User: The target is the universal stress protein from Halarsenatibacter silvermanii.

Target sequence: MEKILLAYDGSETCDKAVGKVSELAQDLNASVTVITVVESATSAPSLQNGYSSQREEKAREMAEKCAERIGIENVNIIAKEGNPAHLICNEAEKGDFDLVVMGERGKSRIKRFLIGSTTEKVVRQSKKSVMVVK

Starting binder: HYIRKAEKFEALVDRLLEKGKNDPKELKAIRLFQRVGRFLLREKLKEKGLFRATLAFRVKSGDHEMPFSNNPADANQ

Modelled complex:
């Protein structure tokens, strides 16, 4: 059974990806895991102890709503705080995922980039296949 | 335009399947690429070109990285 890792950040291109992941997973009879990574603040939130859990909890709530929208059974959820590209690539390897799905643009709307910086890094660094939804 | 892309895509898949015919893991990866690519081609037709995606396909041997783009600019190359 194929395993799909959807990196979800709430952006518009990522929202387009949710419906397509639902359809693709049904076509492939694949499992879906939603990963949401919130970036660490420039100050070290780990030095605040326990307050990093607030950002992870918000990431979890976001991923849970995304999983509901996917509408298939047993969607797994991963919520983390840290470097998004690094954590997404690590999860793709550690979980033995077959396909990573991402939106072309993240929360940033900097038009001089054809592709979001996180998405570009994942495409370059991932050993797994990546589908970028535009 | 879509007919040419579909023919190029299927020709690529056929070549990859032939090269990997004796490697079950490679065949599995190529078959996944085929199914995902066919899905993307079908969705683009349904949405009159409003849906766009790029597939960066990885062969497990690591010998080939074959990005697949539905971008019209890429199709002109």
């Amino acid at each position: 059974m194929e395993k799909i890792l959807l990196a979800y950040d709430g952006s518009e291109t990522c929202d387009k990806a949710v419906g397509k992941v639902s359809e693709l997973a049904q076509d492939l009879n694949a499992s879906v895991t939603v990963i949401t990574v919130v970036e660490s603040a420039t100050s070290a939130p780990s030095l605040q102890n326990g307050y990093s859990s607030q950002r992870e909890e918000k990431a979890r709530e976001m991923a849970e709503k995304c999983a509901e929208r996917i509408g298939i059974e047993n969607v797994n959820i991963i919520a983390k705080e840290g470097n998004p590209a690094h954590l997404i690539c690590n999860e793709a390897e550690k979980g033995d995922f077959d396909l990573v799905v991402m939106g072309e643009r993240g929360k940033s709307r900097i038009k001089r980039f054809l592709i979001g910086s996180t998405t570009e890094k994942v495409v370059r660094q991932s050993k797994k296949s990546v589908m970028v939804v535009k | 335009h879509y007919i040419r892309k579909a023919e190029k895509f299927e020709a690529l898949v056929d070549r990859l399947l032939e090269k990997g015919k004796n490697d079950p893991k490679e065949l599995k990866a190529i078959r996944l690429f085929q199914r995902v690519g066919r899905f993307l081609l079908r969705e683009k037709l349904k949405e009159k070109g409003l849906f766009r995606a790029t597939l960066a396909f990885r062969v497990k041997s690591g010998d080939h990285e074959m990005p697949f783009s539905n971008n019209p600019a890429d199709a002109n190359q």

Model: All structures and binding changes here are computed, not measured, and reflect how a structure prediction model rates each variant's interface.

User: What does K28R do in the binder?

Model: Predicted binding is unchanged, so the starting design remains the reference. In the binder's second helix, K28 only grazes target E2, while arginine forms salt bridges with target E2 and D98. The extra charge pairing brings no evident benefit.

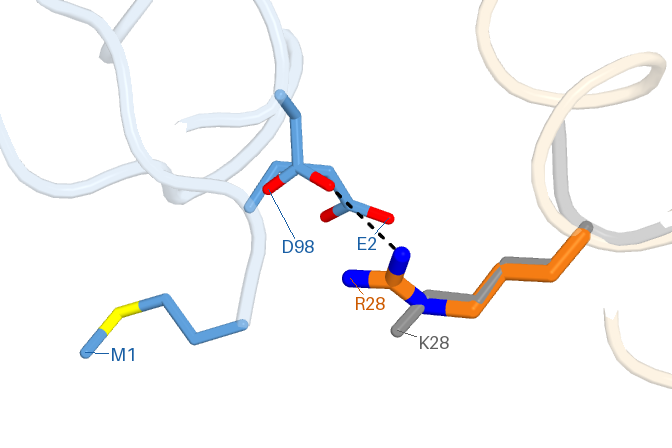
K28R beside target M1, E2 and D98, with the old side chain gray, the new one orange and target residues blue. These views use one predicted model apiece and draw its polar contacts as dashes; the text follows the consensus of the predictions, so the two can differ.

User: What about V36Y, E43D and T54M together?

Model: This variant scores far below the reference. Binder V36 sits lightly against target L24, L28, L99 and M131, E43 pairs with target K20, and T54 hydrogen-bonds to target V132 and K134. The variant cannot be placed reliably, so its contacts are unknown. Tyrosine may crowd the hydrophobic patch, but no single replacement can be blamed.

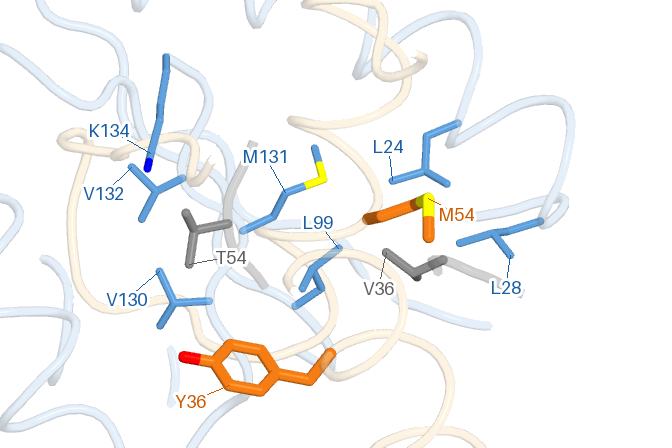
V36Y and T54M overlaid on the reference pose, with target L24, L28, L99, V130, M131, V132 and K134.

User: And E47Y?

Model: It scores about level with the reference and is not kept. Binder E47, in a loop, makes a salt bridge with target K20, whereas tyrosine finds no lasting partner. That bridge appears dispensable.

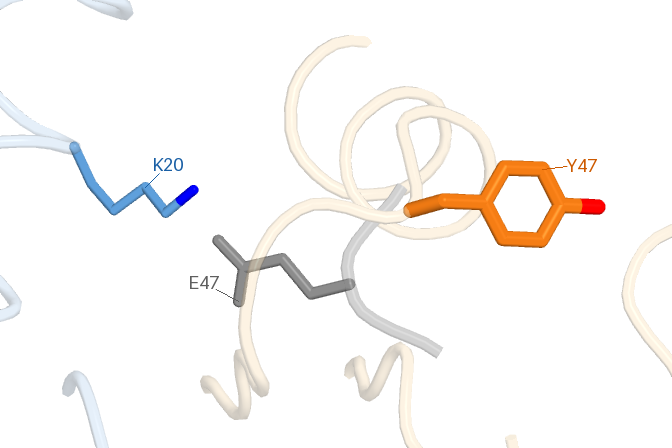
E47Y beside target K20.

User: How does F51E fare?

Model: It is expected to be a weaker binder. The binder's loop residue F51 rests against target K20, and glutamate keeps that contact while adding a salt bridge. The new charge pair probably fails to make up for the ring's nonpolar surface.

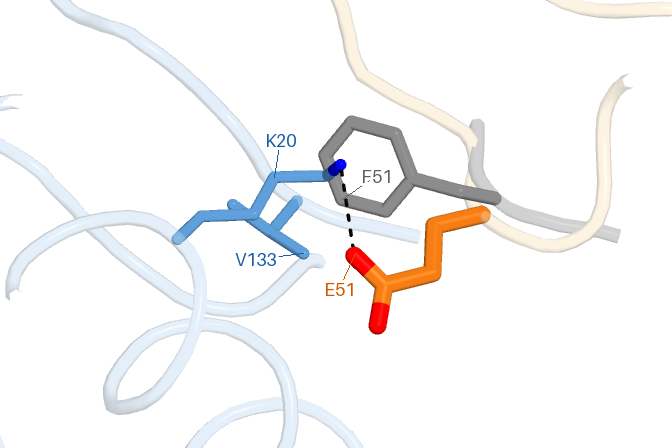
F51E with target K20 and V133.

User: What happens with A73K?

Model: Predicted binding stays about the same, and the reference stands. Neither residue at this binder loop position holds a contact with the target. Binder R58 stops resting against target S129, at no apparent cost.

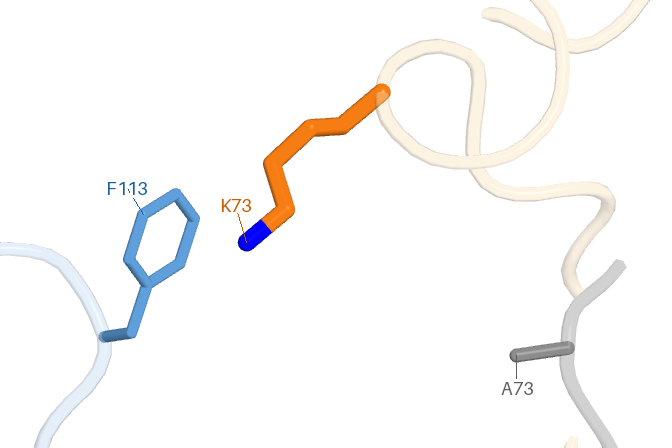
A73K near target F113, with the old binder overlaid on the new pose.

User: What does V36P do?

Model: The modelled interface deteriorates sharply, leaving no dependable bound arrangement. Binder V36 lies in the second helix, facing target L24, L28, L99 and M131. Proline lacks the backbone amide hydrogen that a helix uses for hydrogen bonding, so it likely distorts this part of the binding surface.

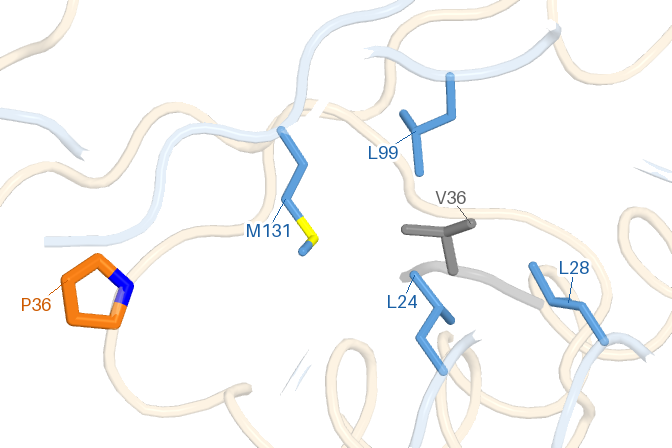
V36P overlaid on the reference pose, with target L24, L28, L99 and M131.

User: And E43Q?

Model: Predicted binding is improved, and this variant becomes the reference. Binder E43, in the second helix, forms a salt bridge with target K20 but also lies close to the negative target E23. Glutamine still leans on K20 and hydrogen-bonds to both. A neutral amide plausibly suits this mixed pair of charges because it avoids repelling either.

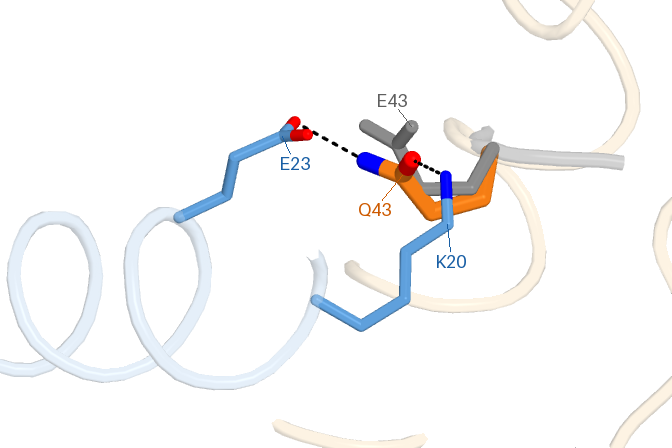
E43Q with target K20 and E23.

User: How about F57I?

Model: The modelled interface improves, so F57I joins E43Q in the reference. Both side chains, on the binder's first strand, merely brush target S129. Elsewhere, binder K28 gains a salt bridge with target D98, and binder V36 settles against target L24. Binder R58 gains a hydrogen bond to the backbone of target R124 while losing contacts with target K127, K128 and S129. Isoleucine's preference for strands may adjust how the binder sits, but its own contacts do not explain the gain.

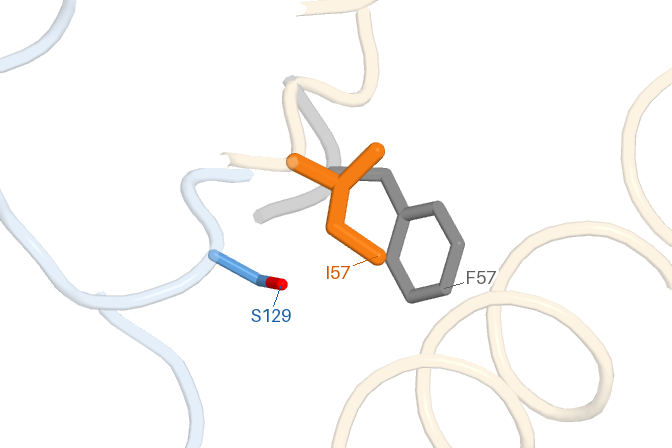
F57I beside target S129.

User: What comes of combining L32A, A53S and L55F?

Model: Predicted binding is greatly reduced, and the variant has no trustworthy placement. In the reference, the binder's helical L32 lies against target E2 and D98. On its first strand, A53 skims target V132, V133 and K134, and L55 meets target M131. Lost helix packing or a crowded strand could be responsible, but the effects cannot be separated.

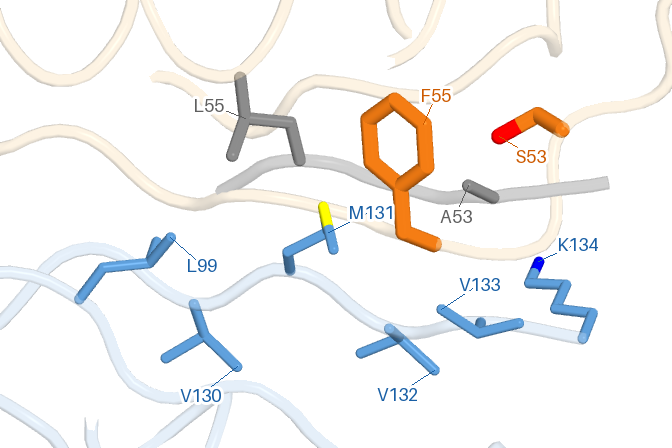
L55F and A53S overlaid on the reference pose, with target L99 and V130 through K134.

User: What about R58F?

Model: It is expected to be a much weaker binder. R58, on the binder's first strand, hydrogen-bonds to the backbone of target R124 and S126. Phenylalanine's side chain cannot donate such bonds, and losing that anchor may be why the prediction finds no convincing way to dock it.

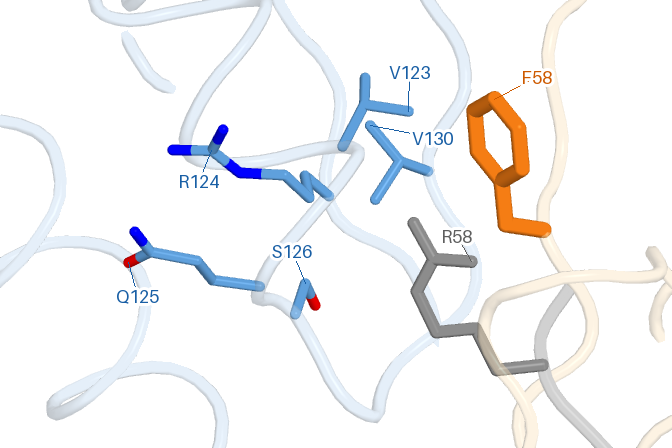
R58F overlaid on the reference pose, with target V123 through S126 and V130.

User: And T54D?

Model: This variant scores far below the reference, with its position on the target uncertain. Binder T54 pairs backbone to backbone with target V132 and also hydrogen-bonds to target K134. Although aspartate might seem a good partner for that lysine, it favors strands much less than threonine does, which may undermine the pairing.

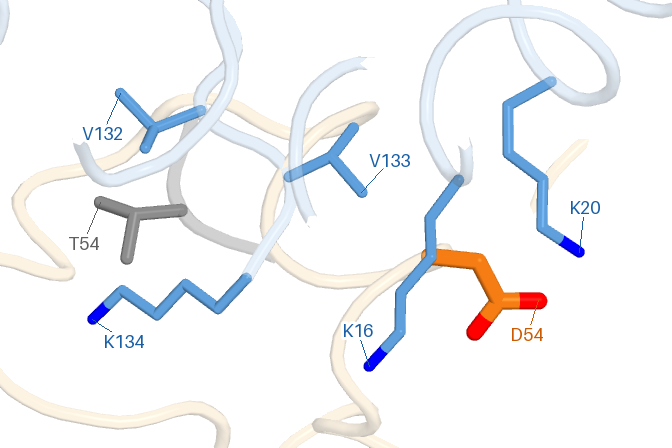
T54D overlaid on the reference pose, with target K16, K20, V132, V133 and K134.

User: How do H1M, L12F and F39W fare together?

Model: The modelled interface deteriorates. Binder positions 1 and 12 make no sustained target contact before or after. F39, in the binder's second helix, rests on target E23 and L24, and tryptophan extends this to target K20 and D27. However, binder Q43 loses its hydrogen bond to target E23. The larger ring may disturb its neighbor, though F39W is not tested alone.

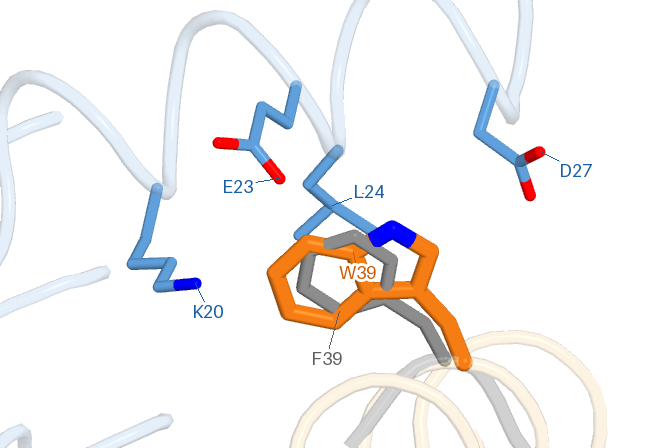
F39W with target K20, E23, L24 and D27.

User: What about R15K, L40A and V59T?

Model: Predicted binding is essentially unchanged, and none is carried forward. Binder positions 15 and 59 have no regular target partner either way. Shortening L40 in the binder's second helix removes its contact with target M131, but binder F51 now meets that methionine, perhaps compensating. Binder K46 also comes near the like-charged target K20.

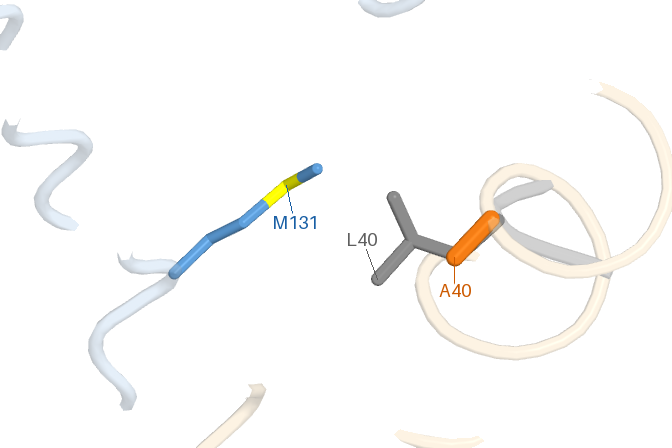
L40A beside target M131.

User: What does A56W do?

Model: It scores about the same as the reference, so alanine stays. This binder strand position keeps its backbone hydrogen bond with target V130, and tryptophan adds packing against target V123 and V130. The backbone pairing seems to matter more here than side-chain size.

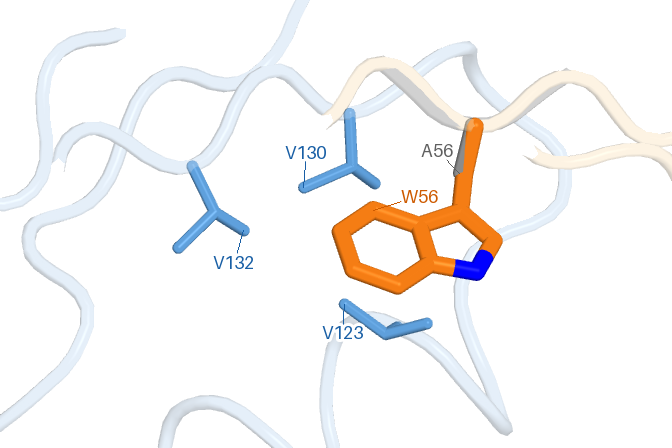
A56W with target V123, V130 and V132.

User: And L55I?

Model: Predicted binding is sharply reduced. Binder L55 sits against target M131, whereas isoleucine only grazes target V130 and M131. Binder V36 also loses its packing against target L99. Isoleucine is the same size as leucine but branches closer to the backbone, which suggests that this site depends on shape as well as hydrophobicity.

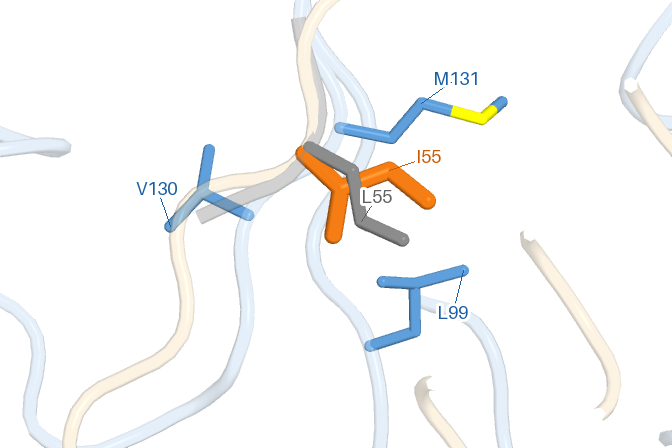
L55I with target L99, V130 and M131.

User: What happens with E7R, K44M and D63L?

Model: This variant is expected to be a stronger binder and becomes the reference. Binder positions 7 and 44, in the first and second helices, have no persistent target contact in either form. On the binder's second strand, D63 has none either, but leucine lightly touches target V123. Binder K28 loses its salt bridge with target D98. A nonpolar neighbor may suit V123, but so slight a contact hardly explains the gain, and the credit belongs to the set.

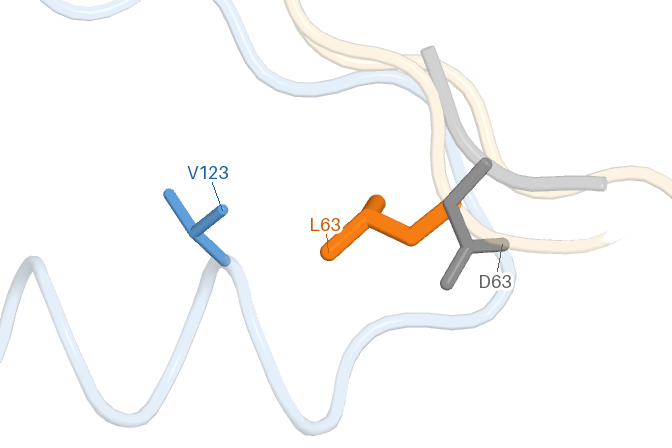
D63L beside target V123.

User: How about A11K?

Model: The modelled interface holds steady, and the replacement is not kept. Neither alanine nor lysine engages the target from this position in the binder's first helix.

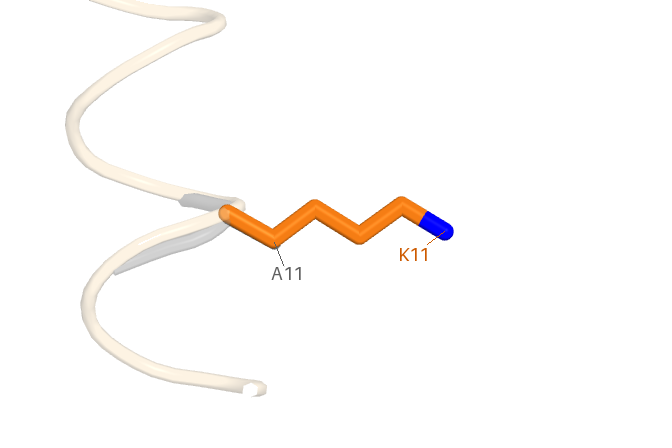
A11K, with no target residue close enough to be drawn.

User: Which design is best overall?

Model: The one carrying E7R, E43Q, K44M, F57I and D63L, whose predicted binding is far better than that of the starting design.

Its sequence: HYIRKARKFEALVDRLLEKGKNDPKELKAIRLFQRVGRFLLRQMLKEKGLFRATLAIRVKSGLHEMPFSNNPADANQ

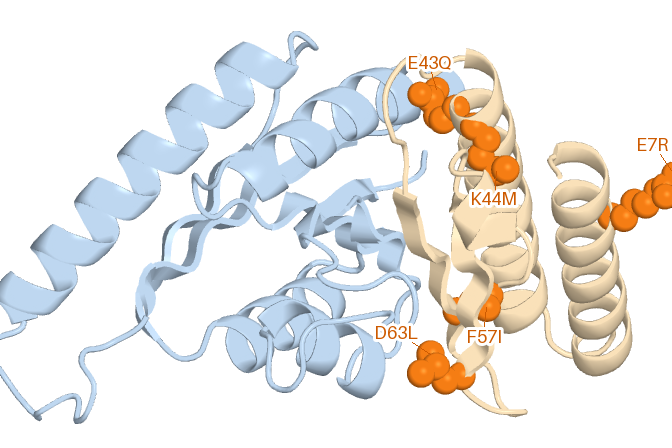
The whole final complex, with the target pale blue, the binder pale orange and side chains that differ from the start as orange spheres.

User: What does this target want from a binder?

Model: The predictions favor a binder strand whose R52, T54 and A56 pair with the backbone of target K134, V132 and V130, respectively. Along it, they favor strand-forming threonine at 54, leucine at 55 against target M131, isoleucine over phenylalanine at 57, and arginine at 58 to bond with the backbone of target R124 and S126.

They also favor an intact binder helix, with nonpolar L32, V36 and F39 covering the target surface around E2, L24 and L99. Neutral, polar Q43 suits target K20 and E23, and the binder's loop position 51 does better with phenylalanine than glutamate. Binder R35, R42 and K46 pair with target E2, D27 and E23, though none is varied here.

The predictions argue against proline at binder position 36, acidic residues at 43, 51 or 54, isoleucine at 55 and phenylalanine at 58. Extra salt bridges or larger rings do not by themselves improve predicted binding.